# Mutating a minibinder against FliT

The binder covers a long, largely helical face of FliT, a flagellar protein from Bacillaceae, where leucines, methionines and aromatic rings lie among charged side chains. One helix of the 87-residue minibinder, helix 3, supplies most of the starting interface. All structures and binding outcomes here are computed predictions, not measurements.

Target sequence: MEELLKGIYELTVKMKHCLHVGDFEDFEKLTDERNTLMSKVDEMKIKEKNYVYSSQEQQWLKNTLTIDQHMAPLLEEKLIETRVLLNQLKKQKQVSQQYRPIITQTSGIFLDSKR

Starting binder: QSILEELIDLLSGNRSDNYPELRRYLNIIDESDDSDLFGGLDPETIKILKKLARILIMQIEIKSQFARFERYLTGEDAEEEEEEEDQ

Predicted complex (target, then binder):
């Protein structure tokens, strides 16, 4: 169990780094690897009912949760950045009649949303 | 209305809070060839649309995994496989 939870933490550190540098292909790969380890944790808990995490195992989980809380806003930032790029391409290619101006909609949670 | 236009509206943030449609469209992107779904768009636009879809899928996955981590530590000391009912 401890090696699985430590591995999950180590993958999570790498995942956060991938978000910072914008490497979404490696981020996806690491997310899939992390999910595989989490499935193994689940399997061990089925085989060993009433499993109790040690203090070290709890610490790996807590450290992982802390990083995950920081990754959510990083993903949101990358989403916004990518939407800005899409709108810049629309401006260049005159496809604006089929696509609404994205900058106005994404410049902050519908601040100027006219519906 | 083309599926492509609806997908672009969703990925652009013009629509919010429609998880079932988001999951359906993201699955279509994952399964589709570029030539059929994205016909009429330049390669740069297609690349950005795919990137947006991947980021949205990863947001959903990370939120799901965060909930599982939270249950590991705080919600379920012994019953990981049974869905914990909300109070």
């Amino acid at each position: 169990m401890e090696e699985l939870l430590k591995g999950i933490y180590e993958l999570t550190v790498k995942m956060k780094h991938c978000l910072h540098v914008g490497d979404f292909e490696d981020f996806e790969k690491l997310t899939d690897e992390r999910n595989t380890l989490m499935s193994k944790v689940d399997e061990m808990k089925i085989k060993e009912k009433n499993y109790v995490y040690s203090s070290q195992e709890q610490q790996w989980l807590k450290n992982t949760l802390t990083i995950d809380q920081h990754m959510a806003p990083l993903l949101e930032e990358k989403l916004i950045e990518t939407r800005v790029l899409l709108n810049q391409l629309k401006k260049q290619k005159q496809v604006s009649q089929q696509y609404r101006p994205i900058i106005t909609q994404t410049s902050g949670i519908f601040l100027d949303s006219k519906r | 209305q083309s599926i492509l236009e609806e997908l672009i509206d969703l990925l652009s943030g013009n629509r919010s809070d429609n998880y079932p449609e988001l999951r359906r469209y993201l699955n279509i992107i994952d399964e589709s060839d570029d030539s059929d779904l994205f016909g009429g768009l330049d390669p740069e636009t297609i690349k950005i649309l795919k990137k947006l879809a991947r980021i949205l899928i990863m947001q959903i996955e990370i939120k799901s995994q965060f909930a599982r981590f939270e249950r590991y530590l705080t919600g379920e000391d012994a019953e990981e496989e049974e869905e914990e009912e909300d109070q």

Each mutant is built on the current lead, initially the starting binder, and compared with it. Residues belong to the binder unless attributed to FliT or the target.

## K51M, E61Q, Q65M

Together, K51M, E61Q and Q65M are predicted to impair binding. M51 keeps the lysine's partners and Q61 settles against target T31. M65 still lies against FliT's R34 and M38 but cannot make glutamine's hydrogen bond to the arginine, and R68 loses its bond to target N35. The added packing apparently offers too little in return.

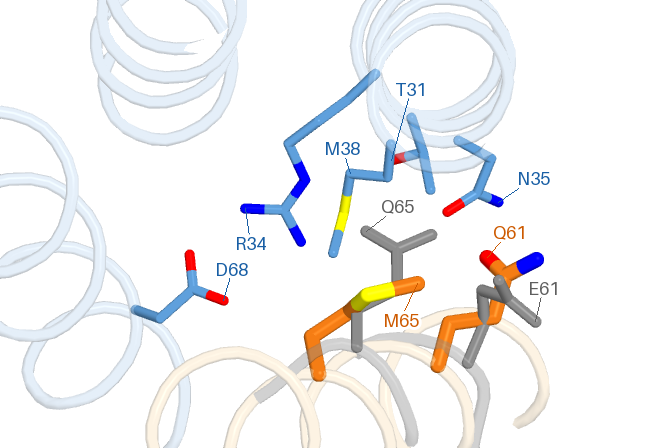
Q65M and E61Q near target T31, R34, N35 and M38, with old side chains gray, new ones orange and target residues blue. Throughout, dashed lines are the polar contacts of just the one model drawn; the text follows the consensus of the predictions, so the two can differ.

## L11I, F38L, Q59P, I62R

L11I, F38L, Q59P and I62R give a predicted loss. R62 finds a salt bridge to target D68, but P59 gives up the hydrogen bond to target E76 and the binder moves. Proline lacks a backbone amide hydrogen, so it may also distort the middle of helix 3.

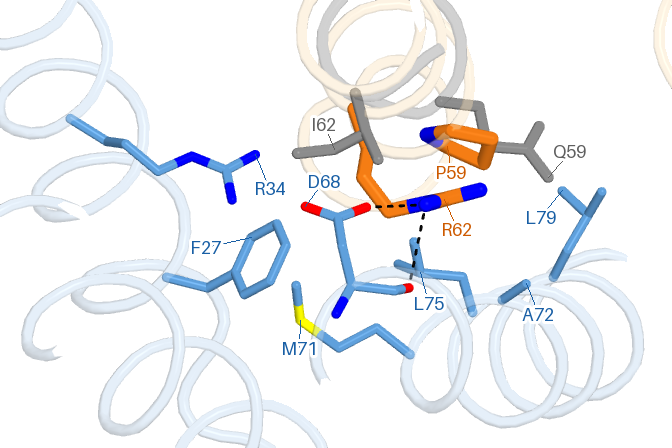
I62R and Q59P with target D68, M71, A72 and L75.

## E61F, E70D, L73F, E76L

The combination of E61F, E70D, L73F and E76L is predicted to be harmful. F61 rests on target T31, F73 trades FliT's Q58 for its L61, and L76 in helix 4 reaches target Y53 and Q58. Although Q59 slips off target L75, the contacts do not clearly explain the result.

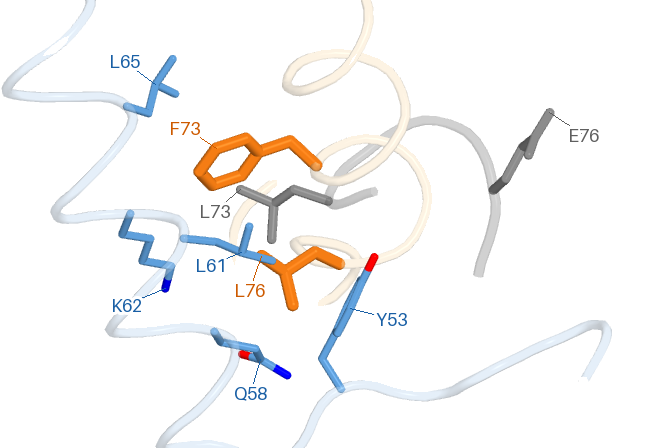
L73F and E76L with target Y53, Q58, L61, K62 and L65.

## K51M, F69Y, L73H

A predicted loss follows from K51M, F69Y and L73H. F69 occupies a mostly apolar pocket around target I8, M38, T64 and L65. Tyrosine brings a hydroxyl into it, while H73 sets a polar ring against target L65, and the binder repositions. Burying these polar groups may be costly, though M51 also leaves target F24.

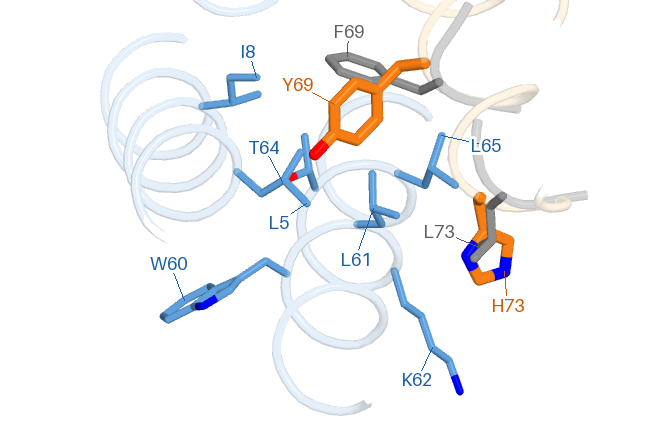
F69Y and L73H with target I8, L61, K62, T64 and L65.

## I48M, M58Y, E80S

I48M, M58Y and E80S are predicted to impair binding. M48 meets the same target leucines as isoleucine, and S80 stays off the interface. Y58 hydrogen-bonds to target E28 and reaches target F24, which K51 no longer touches. The larger ring may simply displace useful packing.

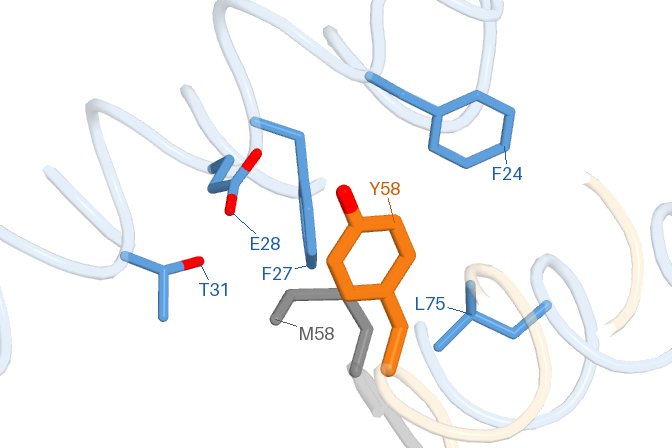
M58Y with target F24, F27, E28, T31 and L75.

## I48V, L52F

Pairing I48V with L52F brings a predicted loss. V48 retains FliT's L85, L86 and L89, while F52 extends beyond the target's T82 and R83 to its L79 and L86. The binder resettles, perhaps to accommodate the ring, leaving E61 near the like charge of target D32.

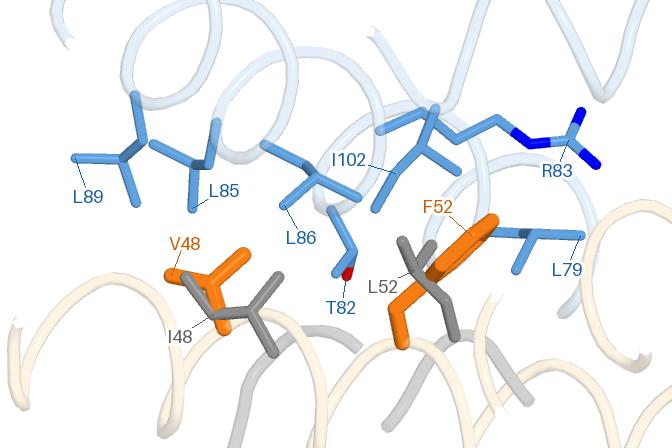
I48V and L52F with target L79, T82, R83, L85, L86 and L89.

## K51Q, Q59I, Q65A, F69L

K51Q, Q59I, Q65A and F69L are predicted to be harmless but no improvement, so the current lead stays. The hydrogen bonds to target E76 and R34 disappear, I59 picks up target L79, and L69 holds the pocket at target M38, T64 and L65. Gains and losses could be cancelling.

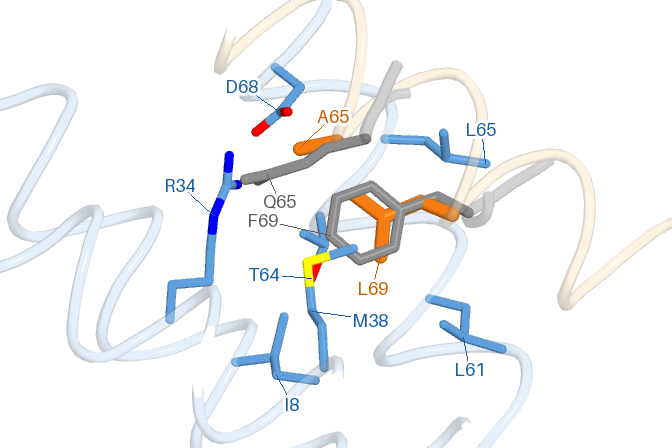
F69L and Q65A with target R34, M38, T64 and L65.

## I8L, E61D, Y72T

The mutant carrying I8L, E61D and Y72T shows a predicted loss. Y72 lies among target V41, Y53 and L61, hydrogen-bonding to FliT's D42 and to its backbone at M38. Threonine also has a hydroxyl but makes neither bond, probably for lack of reach. L8 meanwhile leaves target Y99 as the binder shifts.

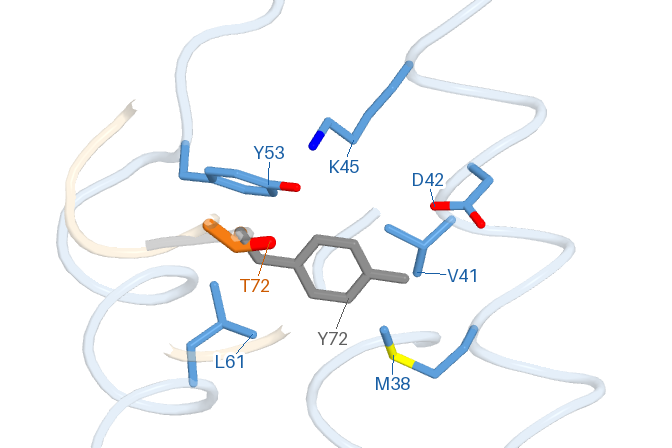
Y72T with target M38, V41, D42, Y53 and L61.

## E44K, L49I, D77E

E44K, L49I and D77E are predicted to be harmful. I49 keeps target L86 and the longer E77 forms a salt bridge with target K45, but K44 loses the glutamate's contact with target L89. Reversing the charge may unsettle this end of helix 3.

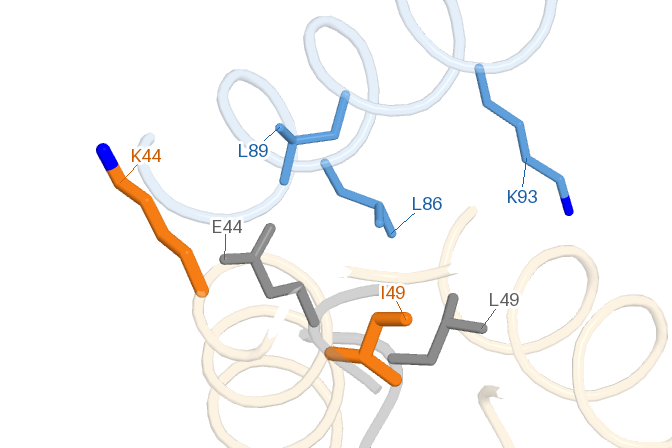
L49I and E44K with target L86, L89 and K93.

## S12A, Q59P, F66E, E81A

S12A, Q59P, F66E and E81A produce a large predicted loss. A81 removes a like-charge pairing with target D42, but E66 replaces an aromatic ring with an acid beside target L65 and D68. Proline again removes the hydrogen bond to target E76, and the binder is displaced. A strained helix and an ill-placed charge could both contribute.

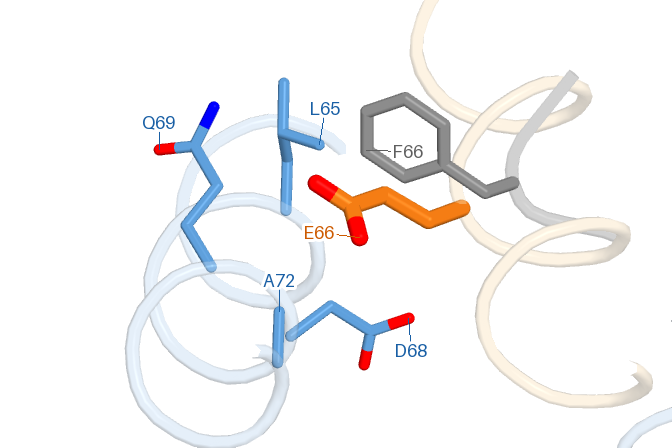
F66E with target L65, D68, Q69 and A72.

## L41M, Q59M, F69D, A78G

Introducing L41M, Q59M, F69D and A78G is predicted to impair binding. D69 pairs with target R34, but it abandons the pocket's hydrophobic contacts and sits near the like charge of target D68. In the altered pose, M59's broader packing around target F24 and L79 seems insufficient compensation.

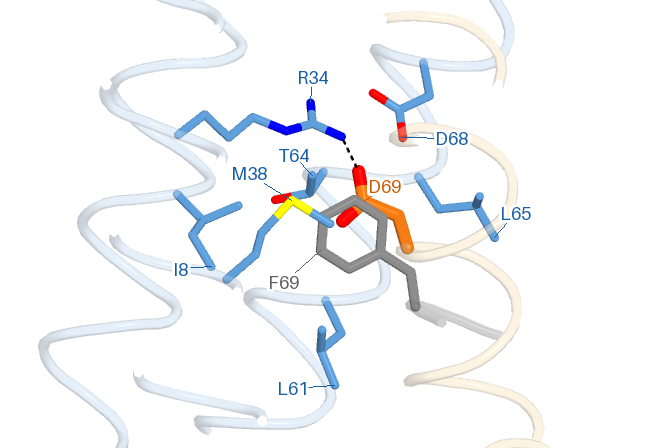
F69D with target I8, R34, M38, L65 and D68.

## S12E, D42N, L52Y, Q59M

With S12E, D42N, L52Y and Q59M, the result is a predicted loss. E12 gains a salt bridge to target K90 and Y52 a hydrogen bond to target R83, while N42 and M59 surrender polar links to target K93 and E76. As with F52, the binder moves, hinting that a ring fits awkwardly at 52.

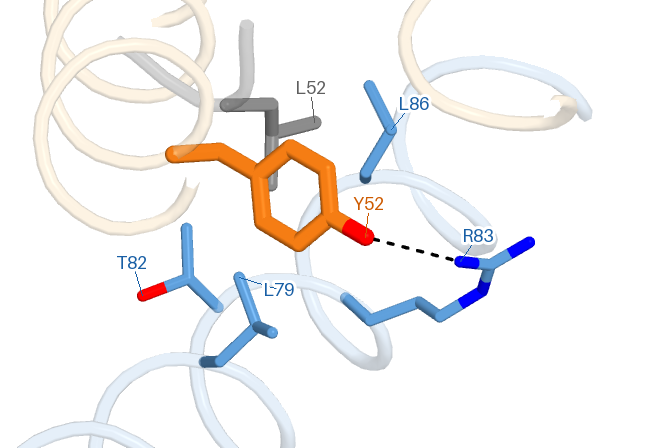
L52Y with target L79, T82, R83 and L86.

## L11I, L56E, F69L, Y72A

L11I, L56E, F69L and Y72A are predicted to be harmful as a set. A72 touches only target Y53, losing the tyrosine's hydrogen bonds, and E56 puts a charge against target L79. Either could matter. L69 still meets target M38 and L65 as the binder changes position.

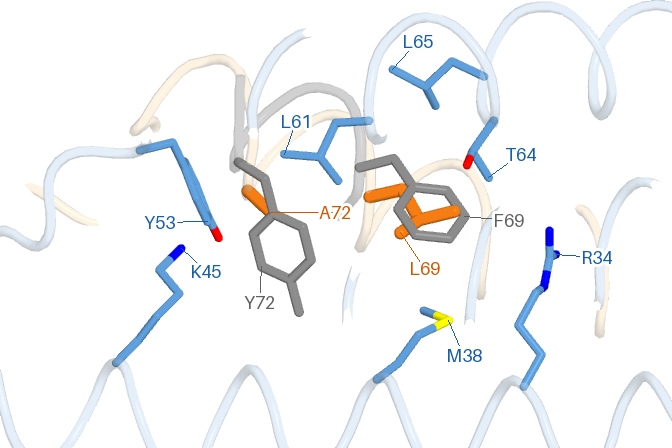
F69L and Y72A with target M38, Y53, L61 and L65.

## K51Y, F69L

K51Y and F69L are predicted to improve binding, and this mutant becomes the current lead. Y51 keeps FliT's F24 and T82 and adds its K78, plausibly because a ring offers more surface than lysine. L69 holds target M38, T64 and L65 while releasing target I8, R34 and D68. Leucine seems sufficient for the pocket, but neither mutation can be credited alone.

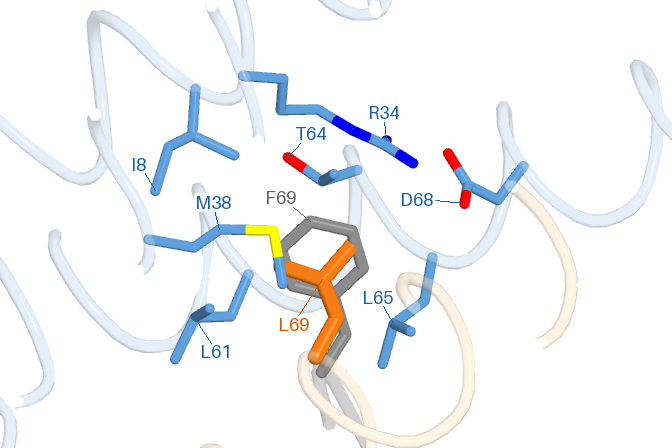
F69L with target I8, R34, M38, T64, L65 and D68.

## L52K, M58G, I62N, Q65A

L52K, M58G, I62N and Q65A yield a predicted gain and are all carried forward. K52 lies along target L79 and T82, presumably using its aliphatic stem, and N62 keeps target L75. G58 sheds nearly all of methionine's packing around target F24, F27, E28 and T31, and A65 loses hydrogen bonds to target T31 and R34. The contacts do not explain the gain, though smaller side chains might let helix 3 seat more comfortably.

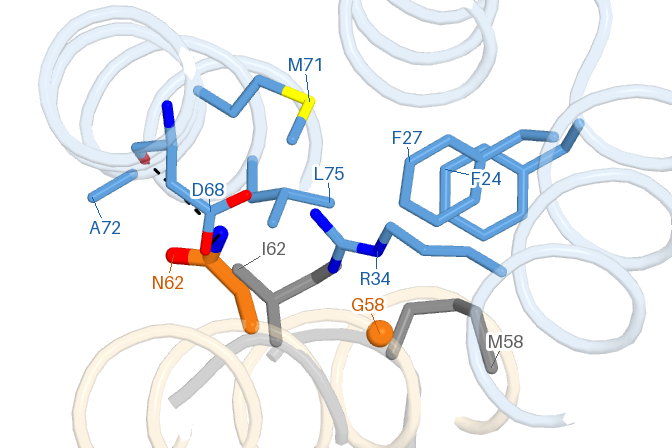
I62N and M58G with target F24, F27, D68, A72 and L75.

## E70I, Y72A, Q87N

E70I, Y72A and Q87N are predicted to impair binding severely. I70 gains packing against target L65, and N87 remains clear of FliT. A72 again retains only target Y53, forfeiting the hydrogen bonds to target M38 and D42. Removing the tyrosine is the likeliest cause, consistent with the earlier mutants at 72.

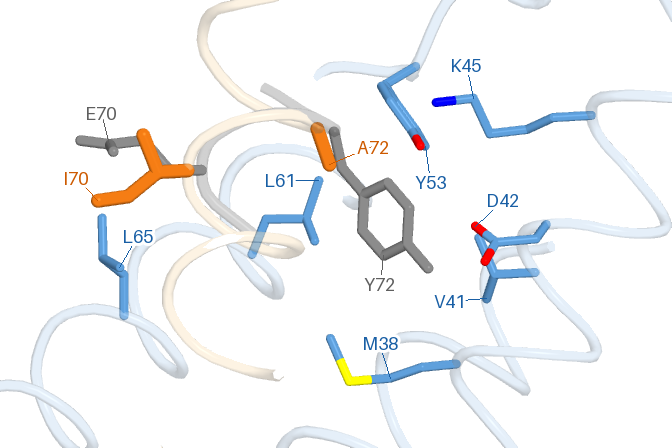
Y72A and E70I with target M38, V41, D42, Y53, L61 and L65.

## D42N, I48L, Q59A, E70I

A large predicted loss accompanies D42N, I48L, Q59A and E70I. I48 spans target T82, L85 and L86, whereas L48 keeps only target L85 in a rearranged complex. A59 cannot hydrogen-bond to target E76. Position 42 has no stable partner either way and I70 again meets target L65, so suspicion falls mainly on 48 and 59, without clearing I70.

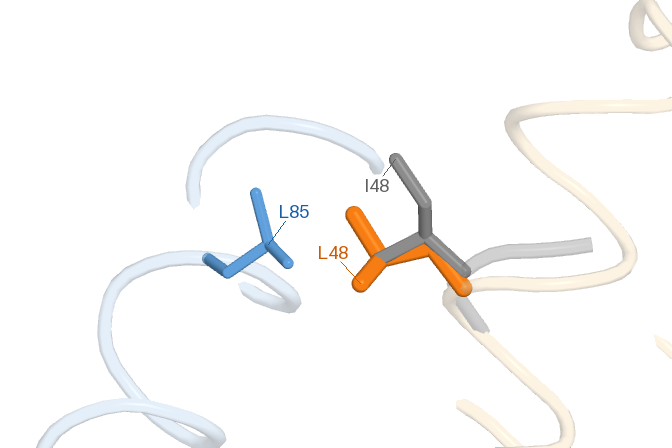
I48L with target L85, the old binder superimposed on the new pose.

## R15E, R23K, F66I

R15E, R23K and F66I are predicted to be helpful and join the current lead. E15 is off the interface, and K23 in helix 2 preserves the salt bridge to target D32. I66 keeps FliT's L65 and Q69 and adds its D68, while N62 and E70 now rest against target A72 and L65, respectively. A more compact hydrophobe may let its neighbours approach, although its effect is not isolated.

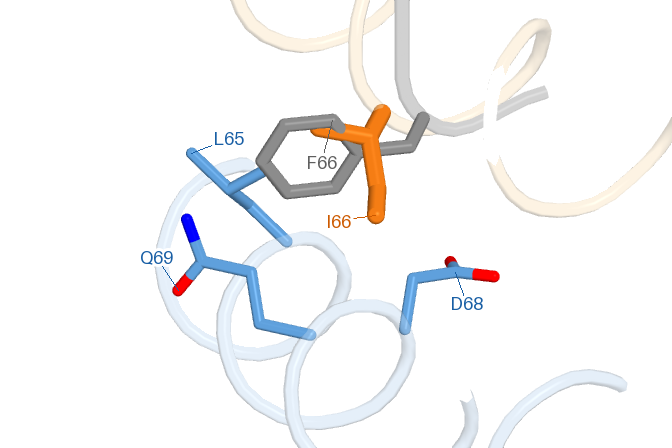
F66I with target L65, D68 and Q69.

## L4M, S12A

L4M and S12A, both in helix 1, give a predicted loss. M4, like the leucine, has no lasting target contact. A12 gains a backbone hydrogen bond to target R83, and E61 leaves target D32 to bond with target N35. These changes look favorable and leave the outcome unexplained.

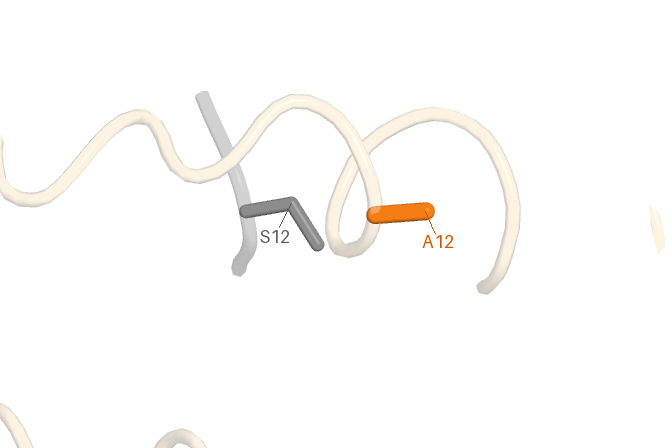
S12A with the old binder superimposed on the new pose and no target residue near enough to draw.

## The resulting design

The best design carries R15E, R23K, K51Y, L52K, M58G, I62N, Q65A, F66I and F69L, a large predicted gain over the start, with a confidently modelled interface.

Final binder: QSILEELIDLLSGNESDNYPELKRYLNIIDESDDSDLFGGLDPETIKILKYKARILIGQIENKSAIARLERYLTGEDAEEEEEEEDQ

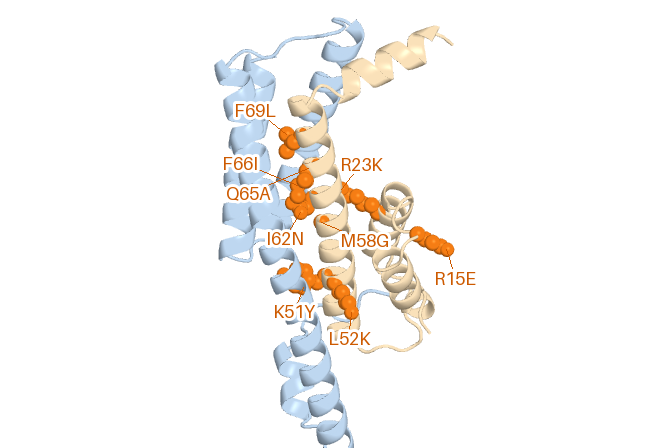
The final complex, with FliT pale blue, the binder pale orange and side chains that differ from the start as orange spheres.

## What FliT wants from a binder

The predictions favor a long helix with hydrophobic packing toward both ends and modest side chains between them. Since mutations always come in groups, preferences at single positions are inferences.

The strongest case is for tyrosine at 72, combining ring packing with hydrogen bonds to FliT's D42 and M38 backbone. Nearby, the models favor aliphatic residues: I66, L69 and L73 cover the patch around target M38, L61 and L65. At the other end, I48, L49, Y51, I55, L56 and the stem of K52 cover target F24 and the leucine-rich stretch from FliT's L79 to L89.

In the middle, the favored combination is small residues at 58 and 65 with amides at 59 and 62, which in the final model hydrogen-bond to target E76 and D68. Salt bridges line the edges, from K23, R54, R68 and D77 to target D32, E28, D42 and K45, respectively.

The predictions argue against shortening Y72, proline at 59, acids at 56, 66 or 69, and aromatic rings at 52. They also counsel against adding contacts for their own sake, since a new salt bridge or a larger side chain often accompanies a predicted loss on this surface.